Interviewer: A glutamate on one strand of the target, a DUF3060 domain-containing protein from Mycobacterium sp., sits against the nanobody's CDR2 loop. What kind of evidence do we have about this site?

The target sequence: MQWSTPCRAVAAAAVAIAFASAAGAPSGHAKNGDTHITGEGVEETVDCNGATLLVDGTRNTVNALGTCWAVSVMGSGHTVVADNVIHDITVYGSNESVFFKNGDPVVWDRGRELGMTNRISHVGS

The starting nanobody: QVQLVESGGGLVQPRGSLRLSCAASGFIGSIIFTSWYRQAPGKEREMVSTIFARSGTTNYSDSVKGRFTISRDNAKNTVYLHMNSLKPEDTAVYYCNAFTFDGEPWGQGTQVTVSS

A model of the two together, with the target as the first chain:
Amino acid sequence: MQWSTPCRAVAAAAVAIAFASAAGAPSGHAKNGDTHITGEGVEETVDCNGATLLVDGTRNTVNALGTCWAVSVMGSGHTVVADNVIHDITVYGSNESVFFKNGDPVVWDRGRELGMTNRISHVGS
Amino acid sequence: QVQLVESGGGLVQPRGSLRLSCAASGFIGSIIFTSWYRQAPGKEREMVSTIFARSGTTNYSDSVKGRFTISRDNAKNTVYLHMNSLKPEDTAVYYCNAFTFDGEPWGQGTQVTVSS
Repeated sequence: MQWSTPCRAVAAAAVAIAFASAAGAPSGHAKNGDTHITGEGVEETVDCNGATLLVDGTRNTVNALGTCWAVSVMGSGHTVVADNVIHDITVYGSNESVFFKNGDPVVWDRGRELGMTNRISHVGS
Repeated sequence: QVQLVESGGGLVQPRGSLRLSCAASGFIGSIIFTSWYRQAPGKEREMVSTIFARSGTTNYSDSVKGRFTISRDNAKNTVYLHMNSLKPEDTAVYYCNAFTFDGEPWGQGTQVTVSS
């Protein structure tokens, strides 16, 4: 990370917008009750309330309380901790860590088909 | 492994204040976030507040928002719950909990009783 020199190659053109990510992109409940977490480095505690948690963007950390129907994780570098997942956990991205405490969801590591590495673990309490 | 020890519980009057402490020891670098839970007699354990290790972002349940504050002292490896404007319904055993890469340790709990 410290090796990336931000945008020195653009001194002549001033097109050095290397990070246009919106810090603090809204976490929010979708209109169908689902929770969407997007952005960069967002840390959030949510209650799934029986719906689906969707996480995208980069390096977000989510503490999902209550019961999630499903957990869907895209983007990269996310950490998701879920109390209870009923139906499925599907991971499409890379360097994702998904921990679930309860439930017996079907686990689908779709990122693995593209050679990506993810960790999806049932953790005890 | 991470070990957690709570302290600071007691008896307090309504509208009073109390500070709980959760001292962490062991491999504290593995902590992703630390939470306070509470359990009143005959009720399910419920989350009160969470603080994330990386940036110190905090979250609160609706029942305590505006009255309780979670904070941390990294030099002491201690997380605090500052409880203000206490109500009889805040009476419970308060538990410190951490979620780590290798497990979810719990403290033994500390009793808070709010009575007139």

Designer: Every structure and binding outcome here is computed, and none is measured. That glutamate is the target's Glu43. Numbering runs sequentially along each chain, without an antibody scheme.

Interviewer: What does Phe52Arg do in the binder's CDR2?

Designer: It is predicted to diminish binding greatly. Phe52 rests against the target's Glu43, Glu44 and Thr61, while the arginine variant has no reliable pose. Nearby glutamates might seem to invite a positive charge, but the flat ring probably matters more. The starting design stays.

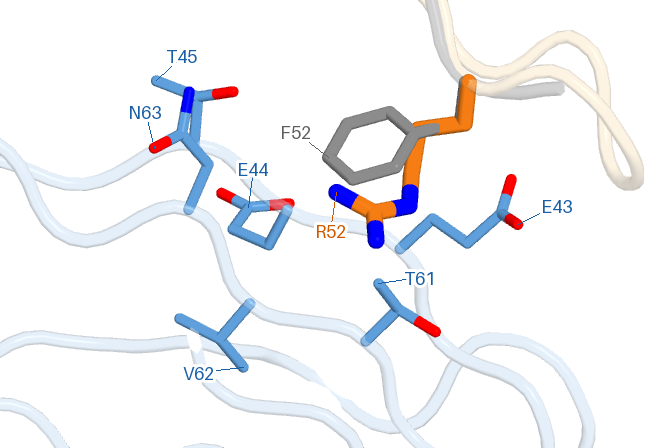
Phe52Arg overlaid on the earlier pose near the target's Glu43, Glu44 and Thr61, with the old side chain gray, the new one orange and target residues blue. Here and below, any dashes link polar atoms that lie close in one sampled model; the discussion ignores those that don't recur across predictions.

Interviewer: And Ser55Lys, in the same loop?

Designer: Computed binding goes up, making this the best design so far. Serine hydrogen-bonds to the target's Glu43. Lysine lies along Gly41 and Glu43, bonding to Gly41's backbone and, through a backbone hydrogen bond, to Glu43. As the pose shifts, binder Thr57 gains a backbone bond to Glu43, while binder Arg54 lets go of Gly41 and its Glu43 salt bridge. The new backbone bonds may outweigh those losses.

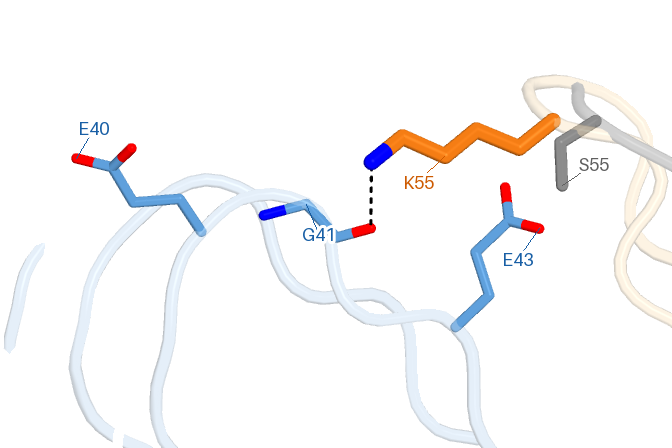
Ser55Lys beside the target's Glu40, Gly41 and Glu43.

Interviewer: How does Phe99Tyr fare in CDR3?

Designer: It brings a large predicted loss and is dropped. Both rings touch the target's Val81, Phe99, Lys101 and Val123, and binder Ile32 even gains contact with target Phe99. The contacts don't explain the loss, though burying a hydroxyl in this mostly nonpolar patch could be costly.

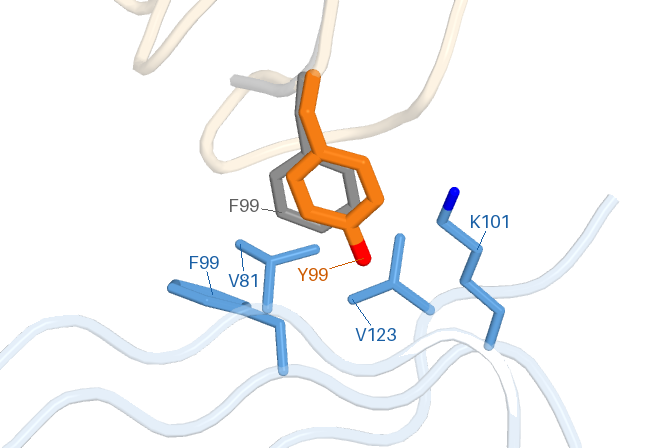
Phe99Tyr among the target's Val81, Phe99, Lys101 and Val123.

Interviewer: What about Thr57Lys in CDR2?

Designer: Computed binding holds steady, so threonine stays. Lysine keeps the backbone bond and packing with the target's Glu43, but trades threonine's other hydrogen bond for a salt bridge to Glu44. Binder Gly56 adds a backbone bond to Glu43. The changes seem to cancel.

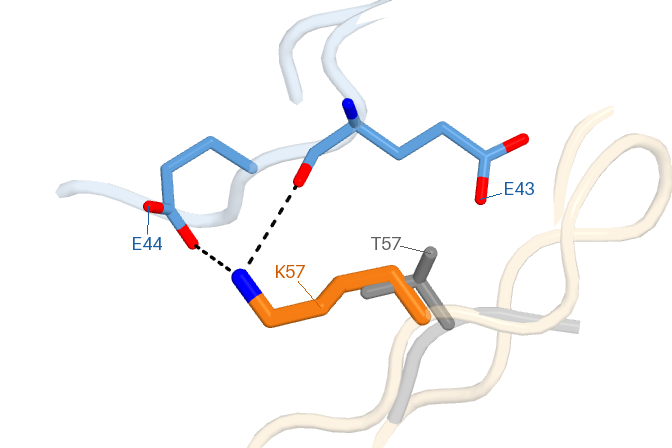
Thr57Lys with the target's Glu43 and Glu44.

Interviewer: What happens with Phe52Met?

Designer: It is expected to reduce affinity and is not kept. Methionine still touches the target's Glu43 and Glu44 but misses Thr61. Binder Asn59 loses its hydrogen bond to target Thr45, although binder Arg54 gains a backbone bond to Glu43. A flexible nonpolar chain apparently covers this surface less well than a ring.

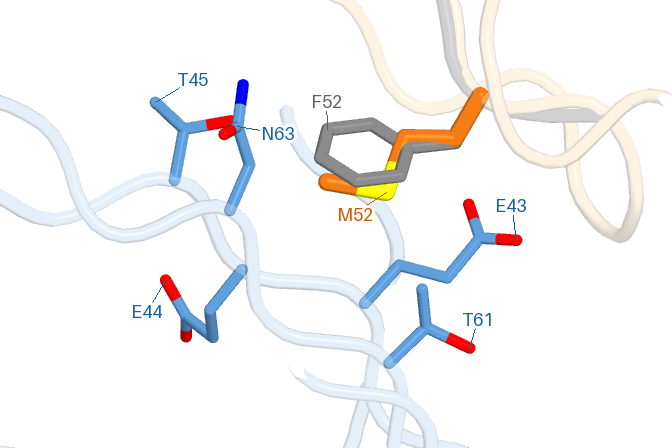
Phe52Met near the target's Glu43, Glu44 and Thr61, with the old binder overlaid on the new pose.

Interviewer: And Phe101Pro in CDR3?

Designer: This substitution is predicted to boost binding and is carried forward. Proline keeps phenylalanine's contact with the target's Phe99, while the pose shifts and a backbone bond to target Arg119 disappears. Since proline restricts the backbone, it may hold the loop in a favorable shape.

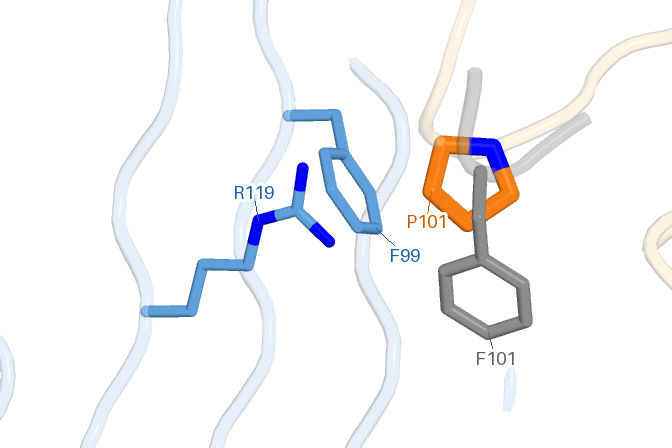
Phe101Pro near the target's Phe99 and Arg119, with the old binder overlaid on the new pose.

Interviewer: What does Glu104Asn do, further along CDR3?

Designer: It gives a predicted gain and joins the best design so far. Glutamate forms a salt bridge with the target's Lys101. In a shifted pose, asparagine gives that up but rests against both Lys101 and Ser125. Ser125 ends the target chain, so a neutral side chain may sit more easily near its terminal carboxylate.

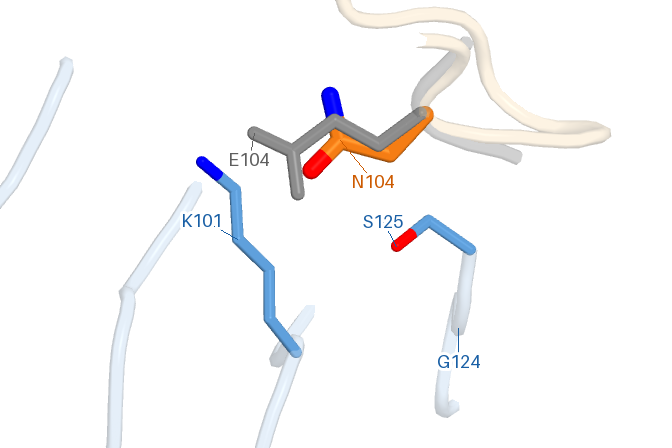
Glu104Asn near the target's Lys101, Gly124 and Ser125, with the old binder overlaid on the new pose.

Interviewer: How about Pro101Leu?

Designer: Computed binding goes down, so proline stays. Leucine leaves the target's Phe99 and only grazes Arg119. The pose moves, separating binder Ile32 from target Thr79 and binder Asn104 from target Lys101. That fits the idea that proline shapes the loop.

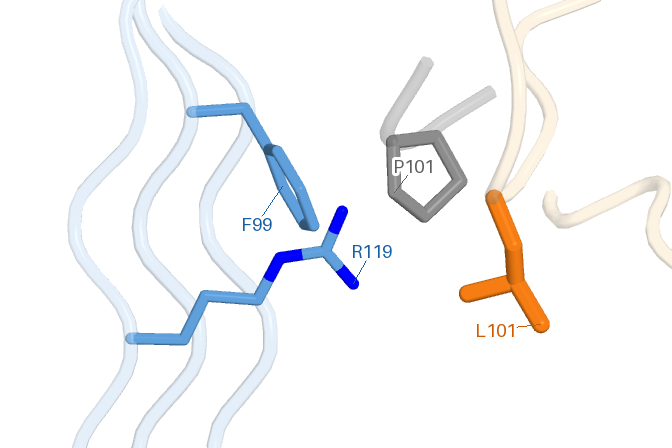
Pro101Leu beside the target's Phe99 and Arg119.

Interviewer: And Gly103Glu, also in CDR3?

Designer: Predicted binding is about the same, and glycine remains. It skims the target's Val123 and Gly124, whereas glutamate skims only Val123, and binder Asn104 loses contact with target Lys101. The added charge finds no partner.

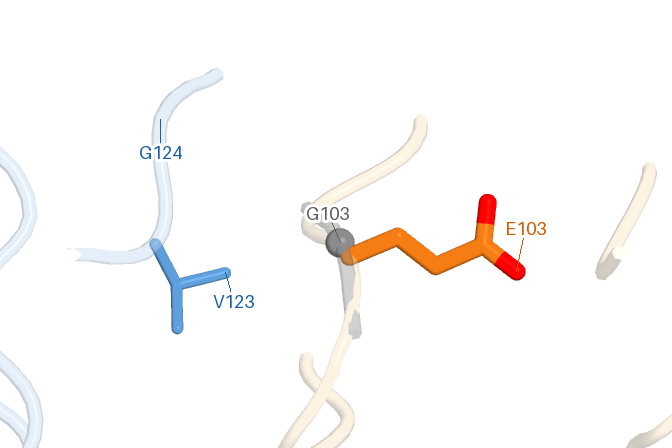
Gly103Glu near the target's Val123 and Gly124.

Interviewer: What comes of Phe99Leu?

Designer: A predicted loss, so it is set aside. Leucine retains the target's Val81 but no longer reaches Phe99, Lys101 or Val123. Binder Ile32 picks up target Phe99, apparently without making up the difference. Taken with tyrosine, this suggests the patch wants a broad ring with no polar tip.

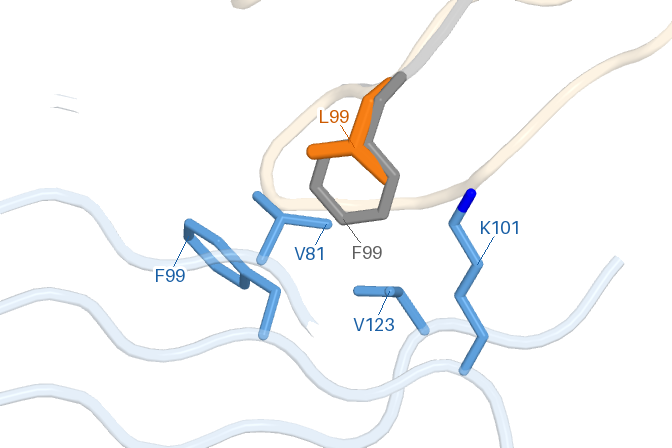
Phe99Leu with the target's Val81, Phe99, Lys101 and Val123.

Interviewer: What about Gly56Arg in CDR2?

Designer: Expected affinity is essentially unchanged, and glycine stays. Either residue only brushes the target's Glu43, so arginine probably points into solvent.

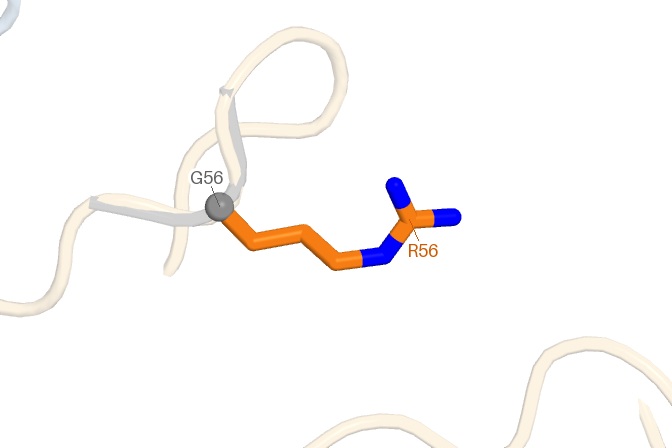
Gly56Arg, with no target residue close enough to be drawn.

Interviewer: How does Phe52Arg fare on the best design so far?

Designer: Again computed binding goes down sharply, and phenylalanine stays. The ring now touches the target's Asn63 as well as Glu43, Glu44 and Thr61, while arginine still yields no trustworthy pose. The substitutions elsewhere don't appear to make the ring dispensable.

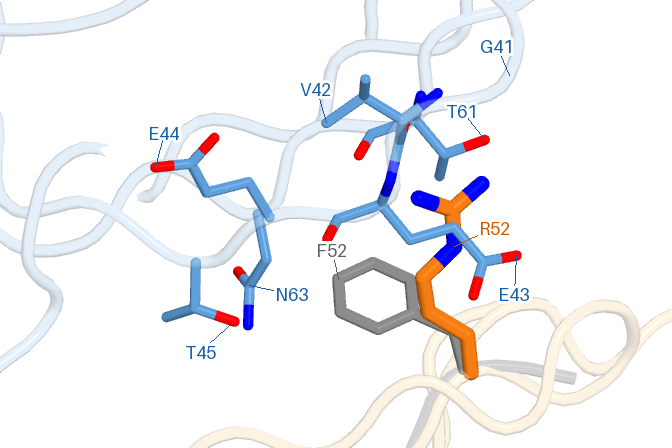
Phe52Arg overlaid on the earlier pose near the target's Glu43, Glu44, Thr61 and Asn63.

Interviewer: And the nearby Arg54Leu?

Designer: It leaves predicted binding level and is not adopted. Binder Arg54 hydrogen-bonds to the backbone of target Arg59, but also brings two positive charges together. Leucine removes both effects, which may offset each other, and makes only glancing contact with target Glu43.

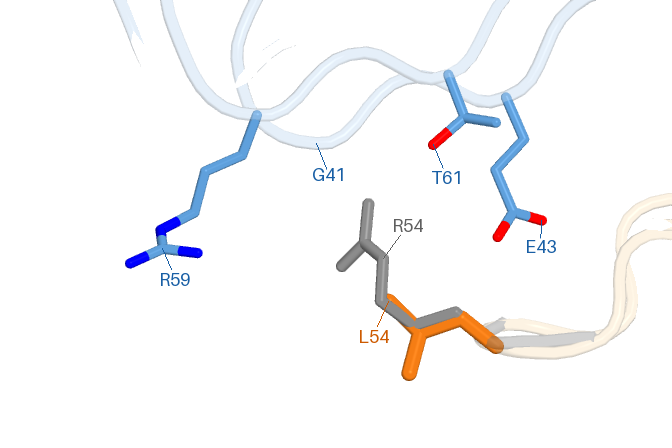
Arg54Leu near the target's Gly41, Glu43, Arg59 and Thr61.

Interviewer: What does the Thr57Gln trial show?

Designer: No real change in computed binding, so threonine remains. Like lysine, glutamine keeps the backbone bond and packing with the target's Glu43 while losing the other hydrogen bond. The backbone seems to count for more here than the side chain.

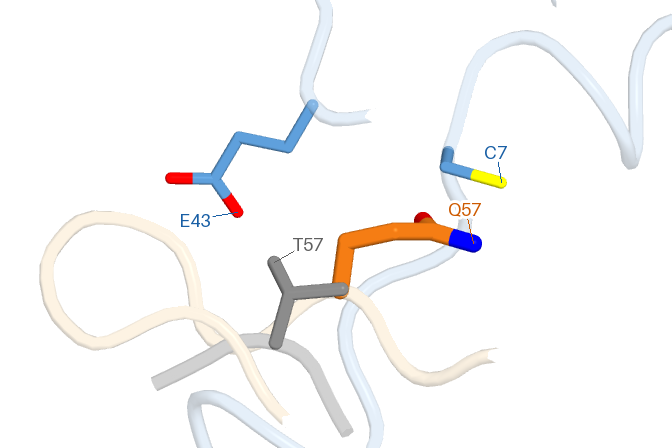
Thr57Gln with the target's Cys7 and Glu43.

Interviewer: What about Phe33Leu in CDR1?

Designer: Affinity is expected to stay similar, and phenylalanine is retained. Both side chains lie against the target's Asn63 and Val81, so nonpolar bulk appears sufficient without a ring.

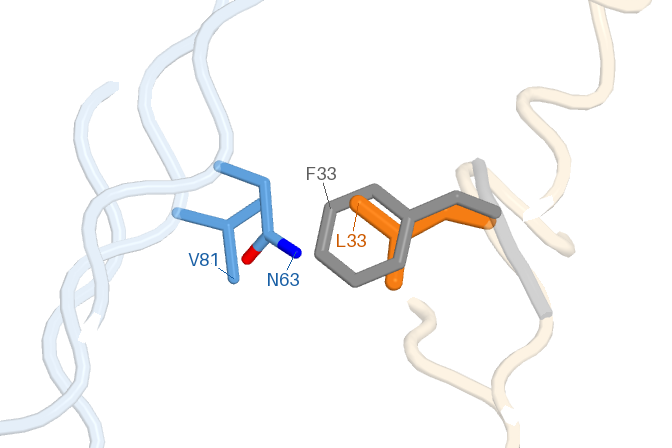
Phe33Leu beside the target's Asn63 and Val81.

Interviewer: And Thr50Tyr, at the start of CDR2?

Designer: It is predicted to diminish binding severely and is discarded. Threonine scarcely reaches the target's Thr45 and Asn63, while tyrosine hydrogen-bonds to both and presses on Thr45. Binder Ile32 also gains target Phe99. However, binder Met47, Asn59 and Asn104 lose their packing against target Leu65, Thr45 and Lys101, respectively. The bulky ring may wedge the surfaces apart.

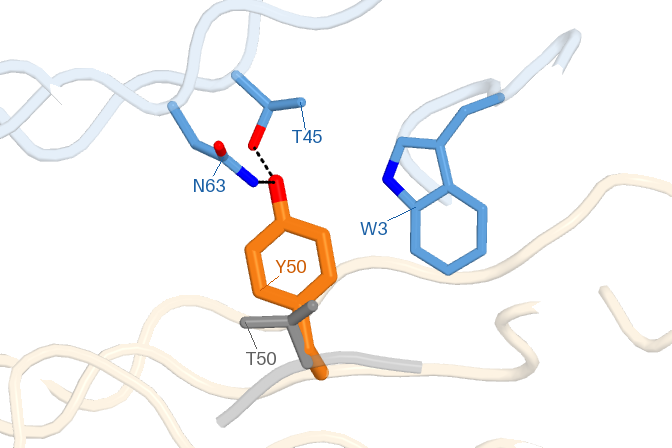
Thr50Tyr with the target's Trp3, Thr45 and Asn63.

Interviewer: How does Gly103Asp do?

Designer: Computed binding hardly moves, so glycine stays. Like glutamate, aspartate loses the faint contact with target Gly124 and just grazes Val123. This time binder Asn104 loses target Ser125. Neither acid seems to offer anything here.

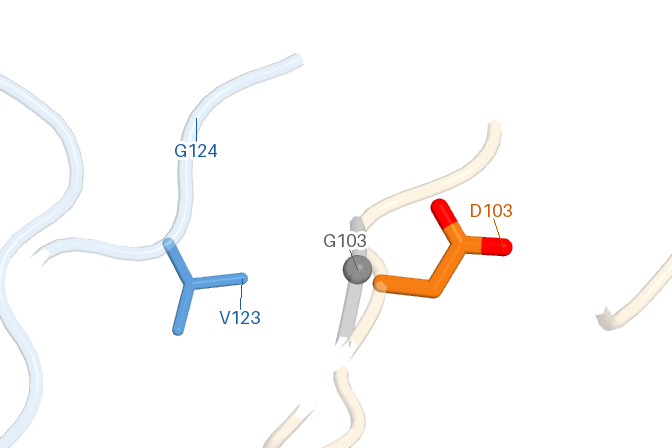
Gly103Asp near the target's Val123 and Gly124.

Interviewer: Which design is best overall?

Designer: Ser55Lys+Phe101Pro+Glu104Asn, with a large predicted gain over the start and a confidently modelled interface.

Its sequence: QVQLVESGGGLVQPRGSLRLSCAASGFIGSIIFTSWYRQAPGKEREMVSTIFARKGTTNYSDSVKGRFTISRDNAKNTVYLHMNSLKPEDTAVYYCNAFTPDGNPWGQGTQVTVSS

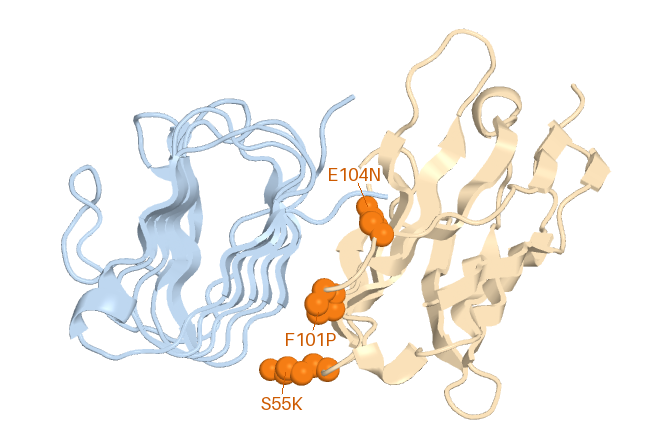
The whole final complex, with the target pale blue, the binder pale orange and the side chains that differ from the start as orange spheres.

Interviewer: So what does this target want from a binder?

Designer: The predictions favor phenylalanine at two binder positions: 52, across the target's Glu43, Glu44, Thr61 and Asn63, and 99, against its Val81, Phe99, Lys101 and Val123. They also favor Lys55 with CDR2 backbone bonds to target Glu43, a rigid Pro101 against target Phe99, and a neutral Asn104 near the target's chain end. Binder positions 33, 54, 56, 57 and 103 tolerate the substitutions tried, without benefit.

They argue against arginine or methionine at 52, tyrosine or leucine at 99, leucine in place of Pro101, and a bulky ring at 50. In these models, an extra hydrogen bond or salt bridge is no guarantee of a gain, and the fit of the whole surface appears to matter more.